Scientist: The starting design is a nanobody against an antibiotic biosynthesis monooxygenase from Flavobacteriaceae.

The target sequence is MHAIIYKFNVIEDHENDFEIAWEKLTKAFMTYSGGLGSRLHKDSEGNYIAYAQWPDRETWKKAGSKLPENTKKWVKAMKDSSDGTEILHQMDVMNDLLIIK

The nanobody sequence is QVQLVETGGGLVQPGGSLRLSCTASGFTLERFVMNWVRQAPGKGLEWLSLIRALDGDTSYADSVKGRFTISRDNAKNTLYLQMNSLQPDDTAVYFCARSINFFFPYDPSFFQHWGQGTQVTVSS

How does it sit on the target?

Colleague: The structures and binding effects here all come from computation, not experiment. Numbering is sequential along each chain, with no antibody scheme. CDR1 lies along the target strand around Glu86, and CDR2 reaches target Ile87, Arg57 and Lys61. CDR3 meets the strand around target Asp83 and spreads phenylalanines over the neighbouring helices. This design is our first reference, meaning the best so far, on which each new design is built.

Scientist: What does Arg98His do in CDR3?

Colleague: Predicted binding is weaker. Arginine forms a salt bridge with target Asp83 and hydrogen-bonds to its backbone. Histidine only grazes Asp83 and Gly84, probably because it is shorter and mostly uncharged.

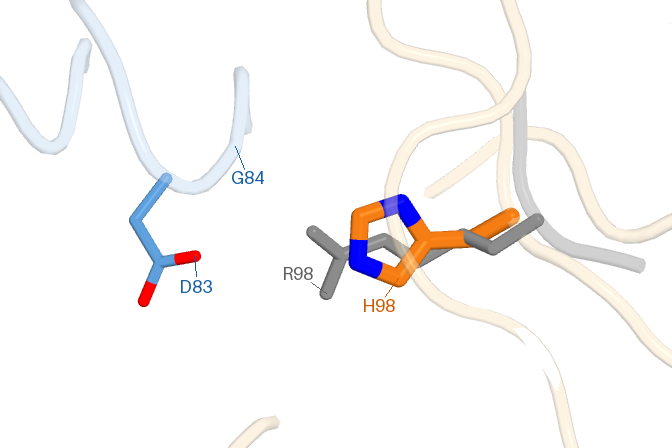
Arg98His near target Asp83 and Gly84, with the old side chain gray, the new one orange and target residues blue. Dashes in these pictures mark polar contacts in a single prediction; only those that persist from model to model count as bonds in the text.

Scientist: And Asp55Asn in CDR2 with Tyr106Phe in CDR3?

Colleague: That is a large predicted loss. The nanobody can no longer be placed reliably, so its new contacts are unknown. Asp55 has a salt bridge to target Arg57, while Tyr106 has no lasting contact. Removing the charge is a plausible cause, but neither mutation is tested alone.

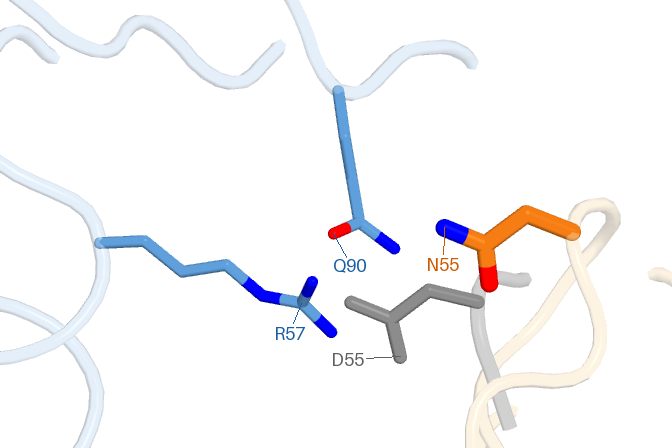
Asp55Asn beside target Arg57 and Gln90.

Scientist: How about Ile100Gln and Phe104Asn, both in CDR3?

Colleague: Computed binding goes down. Phe104 rests against target Gly64, Leu67, Lys72 and Val75, whereas the small, polar asparagine keeps only Gly64. Gln100 preserves the backbone pairing with target Thr85 but gives up isoleucine's packing against Lys79 and Gly84. New contacts from binder Asn101 to the strand apparently cannot compensate.

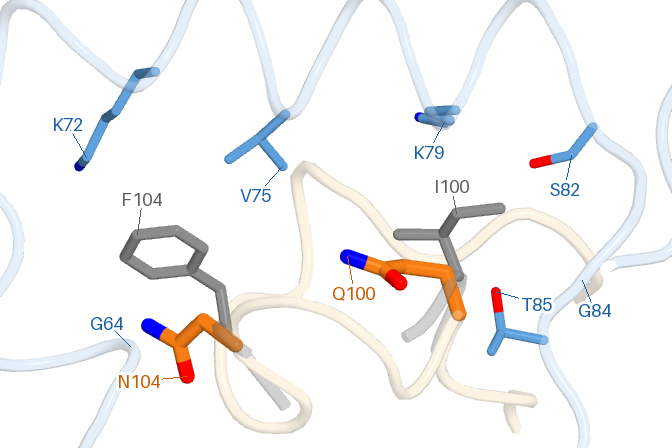
Ile100Gln and Phe104Asn with target Gly64, Lys72, Val75, Lys79 and Thr85.

Scientist: What happens with Leu54Asn in CDR2, plus Phe102Tyr and Phe110Asp in CDR3?

Colleague: The modelled interface deteriorates. Tyr102 keeps the ring's contacts with target Tyr6, Trp60 and Ile87. However, Asn54 loses target His89, and Asp110 leaves the helical surface of Lys72, Val75 and Lys76. Binder Ile100 also loses its backbone bond to target Thr85. Reduced hydrophobic coverage may be the cost.

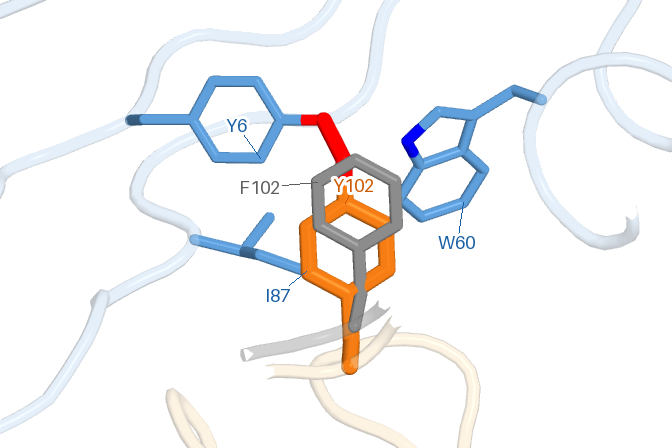
Phe102Tyr among target Tyr6, Trp60 and Ile87.

Scientist: Suppose Arg31Lys in CDR1 comes with Leu54Arg?

Colleague: Predicted binding is much weaker. Lys31 retains the salt bridge to target Glu86 and the backbone bond to Ile87, but loses Leu88. Arg54 trades leucine's contacts with target His89 and Gln90 for hydrogen bonds to the strand's backbone. Those may not repay the cost of drawing a charge out of water, though either mutation could contribute.

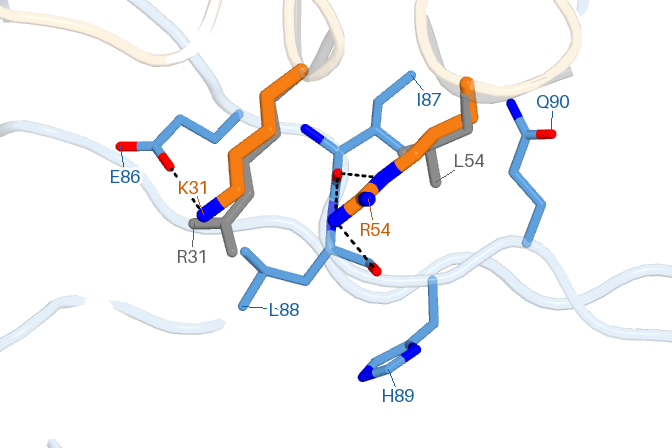
Arg31Lys and Leu54Arg along target Glu86 through Gln90.

Scientist: What about Ile100Ser alone?

Colleague: It gives a predicted gain and becomes the reference. Serine keeps target Lys79 but loses Gly84 and the backbone bond to Thr85. Elsewhere, binder Asp55 gains a hydrogen bond to target Gln90, while binder Asn101 and Phe102 reach Val75 and Glu86, respectively. Perhaps the smaller side chain lets the surrounding loop settle more closely.

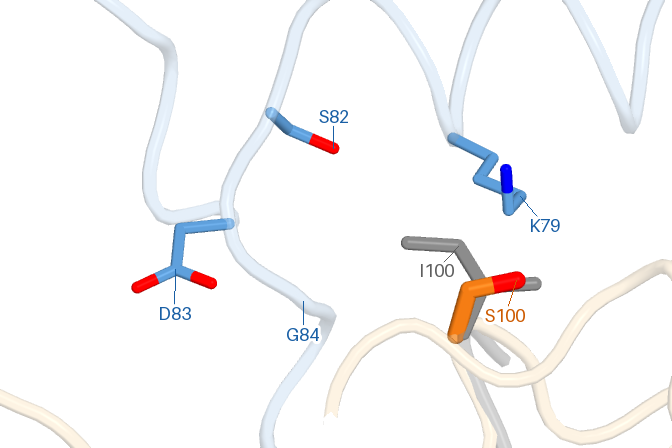
Ile100Ser near target Lys79, Ser82, Asp83 and Gly84.

Scientist: With Ser100 in place, what does Ser109Glu do in CDR3?

Colleague: Computed binding is essentially unchanged, so the mutation is not kept. Either side chain only brushes target Lys79. Binder Asp107 gains a salt bridge to target Lys72, and Phe110 also contacts that lysine, without evident benefit.

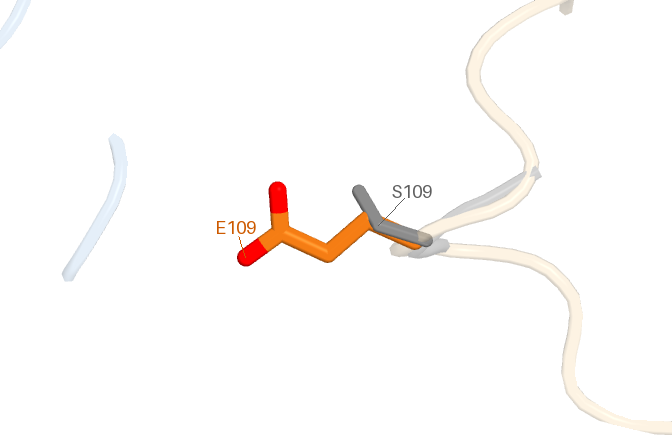
Ser109Glu, with no target residue close enough to be drawn.

Scientist: And Leu54Thr with Phe102Leu?

Colleague: The pair is predicted to weaken binding. Threonine hardly reaches the strand where Leu54 meets target Ile87, His89 and Gln90. Leu102 holds target Tyr6, Thr85 and Ile87 but loses Trp60 and Glu86. Both replacements seem to fit their sites less fully.

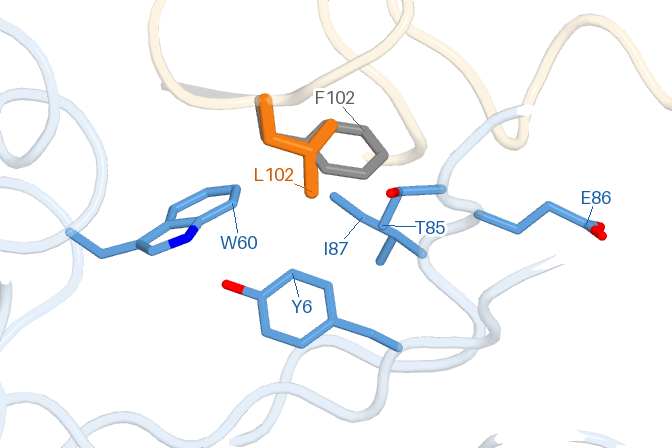
Phe102Leu with target Tyr6, Trp60, Thr85, Glu86 and Ile87.

Scientist: How does Asp57Glu in CDR2 compare?

Colleague: Predicted binding stays about level, and the reference stands. Either acid forms salt bridges with target Arg57 and Lys61, suggesting that these flexible partners accommodate the extra length. Binder Asp55 loses its hydrogen bond to target Gln90 at little apparent cost.

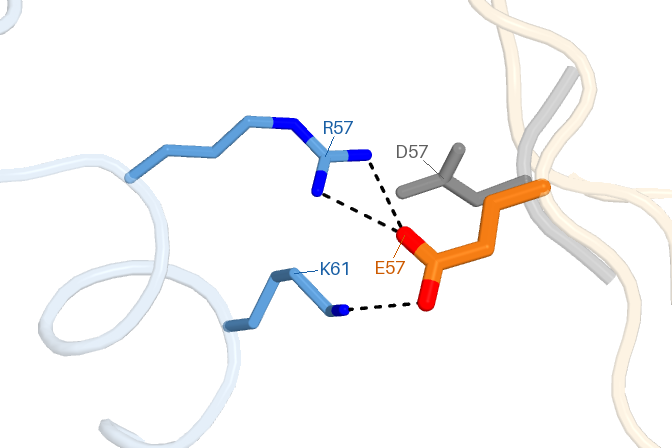
Asp57Glu beside target Arg57 and Lys61.

Scientist: What about Phe110Asp with Gln112Tyr, toward the end of CDR3?

Colleague: They bring a predicted loss. Asp110 gains a salt bridge to target Lys79 but abandons Val75 and Lys76. Tyr112 hydrogen-bonds to target Asp80, replacing glutamine's bonds to the backbone of Lys79, Ser82 and Gly84. The new polar contacts seem a poor exchange for that packing and bonding.

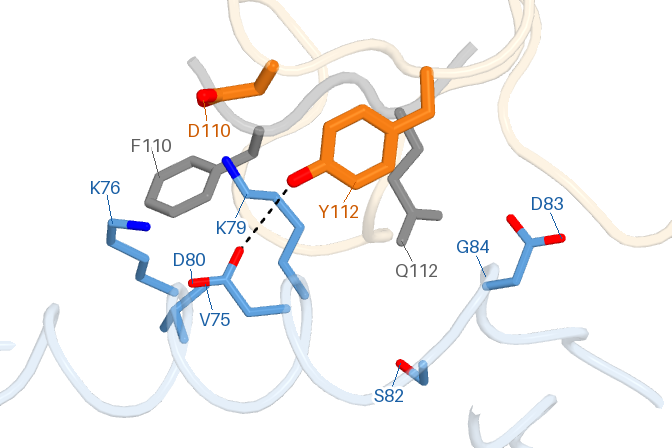
Phe110Asp and Gln112Tyr with target Val75, Lys76, Lys79, Asp80 and Ser82.

Scientist: And the combination of Leu29Ile in CDR1, Arg52Ser in CDR2 and Gln112Asp?

Colleague: Computed binding holds roughly steady, and none is carried forward. Neither residue at binder position 29 engages the target. Ser52 removes a positive charge from beside target Lys61, along with that contact. Asp112 loses glutamine's hydrogen bonds and puts a negative charge near target Asp83. Relief at one site might offset harm at the other.

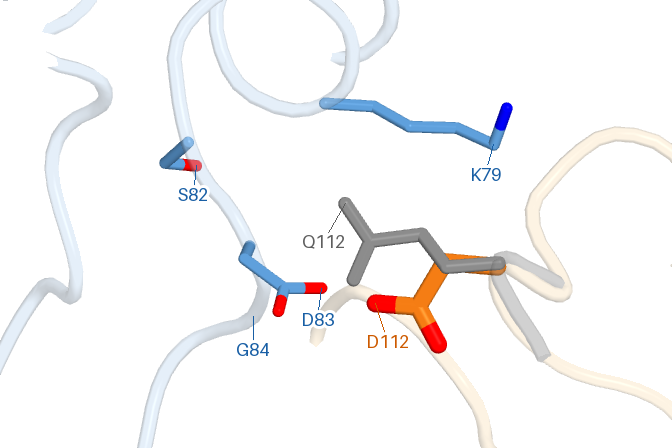
Gln112Asp near target Lys79, Ser82, Asp83 and Gly84.

Scientist: What comes of Arg31His, Phe104Tyr and Ser109Glu together?

Colleague: The modelled interface improves, and all three enter the reference. His31 replaces the salt bridge to target Glu86 with a hydrogen bond and loses Leu88, but keeps the backbone pairing with Ile87. Tyr104 loses target Leu67, stays against Lys72 and Val75, and adds a hydrogen bond to the Gly64 backbone. Glu109 remains peripheral, while binder Ser100 gains backbone pairing with target Thr85. The added hydrogen bonds may explain the gain, but no single mutation can take the credit.

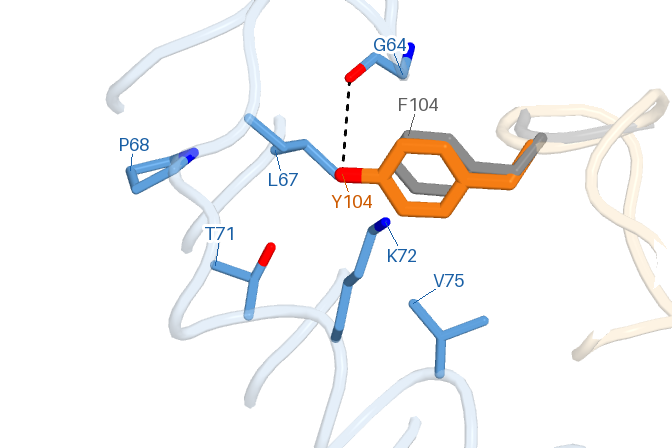
Phe104Tyr among target Gly64, Leu67, Lys72 and Val75.

Scientist: From there, what do Asp57Trp, Phe103Tyr and Phe110Asn do?

Colleague: Computed binding falls sharply. Trp57 leans against target Lys61 but cannot make aspartate's salt bridges to it and Arg57. Asn110 gives up nearly all of phenylalanine's contact with the helix. In CDR3, Tyr103 keeps target Phe29 and Val75 and adds Leu25, so the other two mutations look the likelier causes.

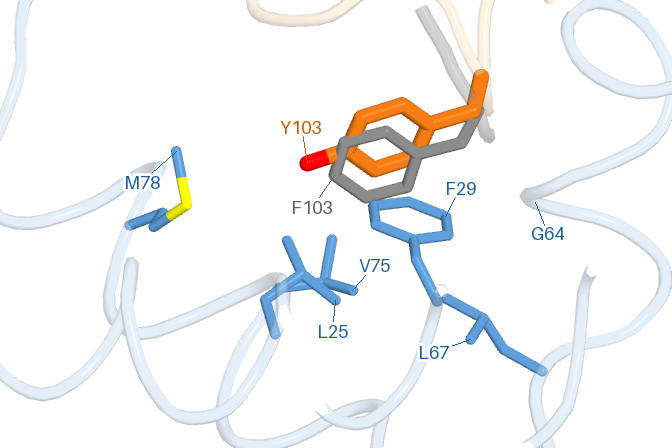
Phe103Tyr with target Leu25, Phe29 and Val75.

Scientist: How about Phe102Pro with Tyr106Ser?

Colleague: Predicted binding is stronger, making this the reference. Pro102 gives up target Tyr6 and Phe29, keeps Trp60 and Ile87, and adds Thr85. Nearby, binder Asn101 gains target Val75, and Phe103 shifts from Val75 to Ala63. Position 106 has no persistent contact before or after. Proline may hold the loop in a suitable shape, although the serine could matter too, and the contacts alone don't settle it.

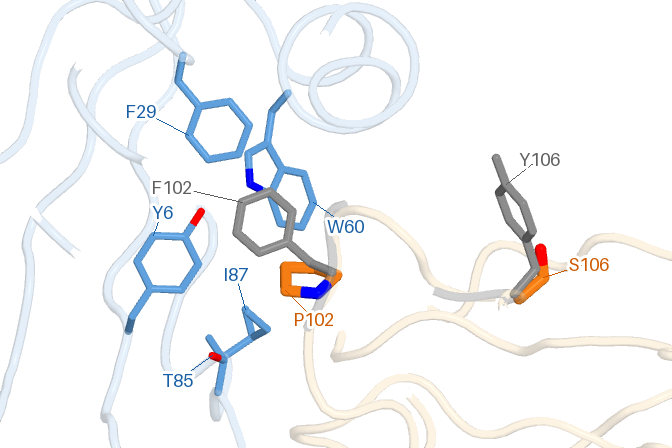
Phe102Pro and Tyr106Ser with target Tyr6, Phe29, Trp60, Thr85 and Ile87.

Scientist: What does Ala53Trp do in CDR2?

Colleague: It is predicted to weaken binding. Alanine touches only target Ile87, while tryptophan adds Trp60 and a hydrogen bond to Gln90. But binder Leu54 loses Ile87 and binder Pro102 loses Trp60, so the large ring appears to gain its contacts by displacing its neighbours.

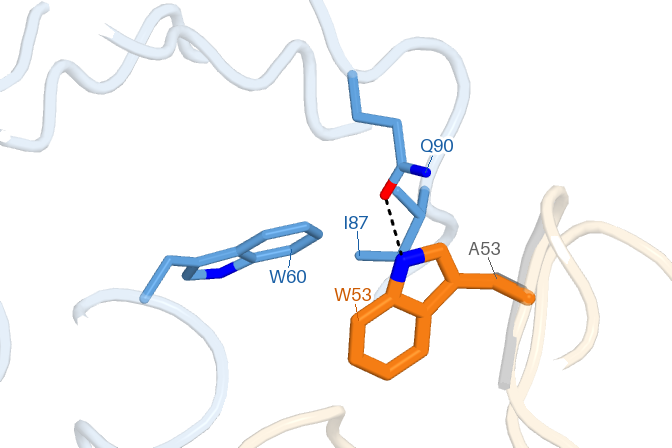
Ala53Trp beside target Trp60, Ile87 and Gln90.

Scientist: And Arg52Gly with Phe110Thr and Phe111Ser?

Colleague: Computed binding drops. Gly52 loses contact with target Lys61, and Thr110 no longer covers target Val75 and Lys76. Its CDR3 neighbour at 111 only skims target Lys79 either way. Binder Asp107 also loses its salt bridge to Lys72. Removing both rings may cost packing as well as support for the loop.

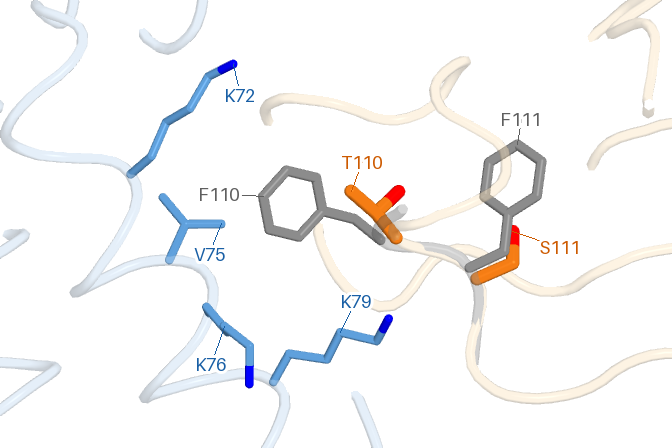
Phe110Thr and Phe111Ser near target Lys72, Val75, Lys76 and Lys79.

Scientist: What about Ala53Phe, Asp55Thr and Arg98Gly?

Colleague: The modelled interface deteriorates severely, and no dependable bound arrangement emerges. The mutations remove the charges that pair with target Arg57 and Asp83 and add bulk beside Ile87. Each could hurt, as earlier designs suggest, but their shares are unknown.

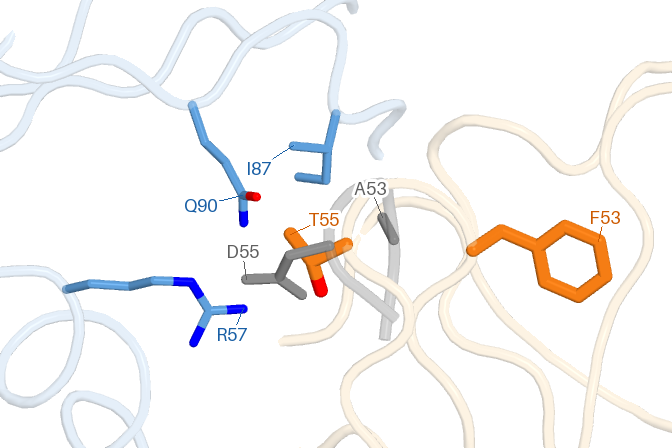
Asp55Thr and Ala53Phe, laid onto the reference's pose, with target Arg57, Ile87 and Gln90.

Scientist: How does Phe32Tyr in CDR1 fare alongside Glu109Ile and Phe110Ile?

Colleague: The result is a predicted loss. Tyr32 stays against target Gly84, Thr85 and Glu86 and adds a hydrogen bond to Asn9, while position 109 remains marginal. Ile110 loses the ring's close fit with target Val75 and Lys76, and binder Asp107 again loses its salt bridge. Hydrophobicity alone may be insufficient at 110.

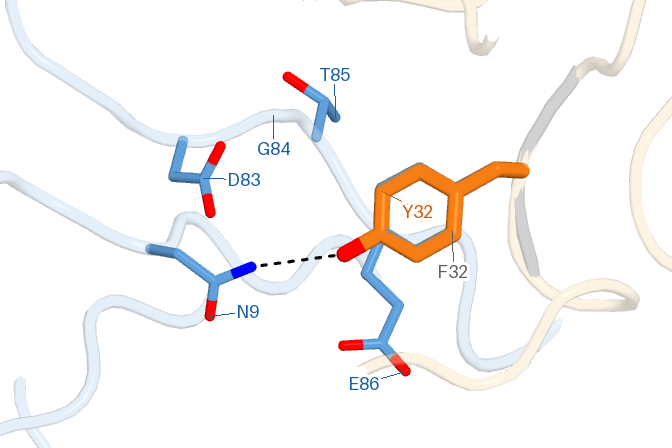
Phe32Tyr with target Asn9, Gly84, Thr85 and Glu86.

Scientist: Which design is best overall?

Colleague: The one carrying Arg31His, Ile100Ser, Phe102Pro, Phe104Tyr, Tyr106Ser and Ser109Glu. Its predicted binding is much stronger than the starting design's, and its interface is modelled with confidence.

Its sequence is QVQLVETGGGLVQPGGSLRLSCTASGFTLEHFVMNWVRQAPGKGLEWLSLIRALDGDTSYADSVKGRFTISRDNAKNTLYLQMNSLQPDDTAVYFCARSSNPFYPSDPEFFQHWGQGTQVTVSS

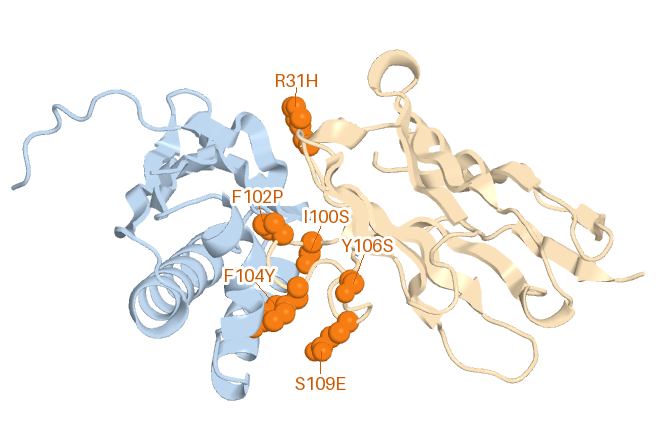
The whole final complex, with the target pale blue, the binder pale orange and side chains that differ from the start as orange spheres.

Scientist: So what does this target want from a binder?

Colleague: The predictions favor complementary charges, with binder Arg98 facing target Asp83, and acids at 55 and 57 facing the basic patch of Arg57 and Lys61. Either acid serves at 57. Along the target strand, they favor backbone pairing from binder positions 31 and 100, an aromatic ring at 32, a small residue at 53 and leucine at 54.

In CDR3, the preferred combination is a small serine at 100, proline at 102 together with serine at 106, and rings at 103, 104 and 110 against the helices, with Tyr104 also hydrogen-bonding. Gln112 supplies bonds to the target backbone, while 109 appears tolerant.

The predictions argue against removing the charges at 55, 57 and 98, crowding position 53, or putting polar residues at 54. Every design that replaces Phe110 also fares worse, although, like most of these preferences, that rests on combined mutations. An added contact seems worth little when neighbouring residues lose theirs.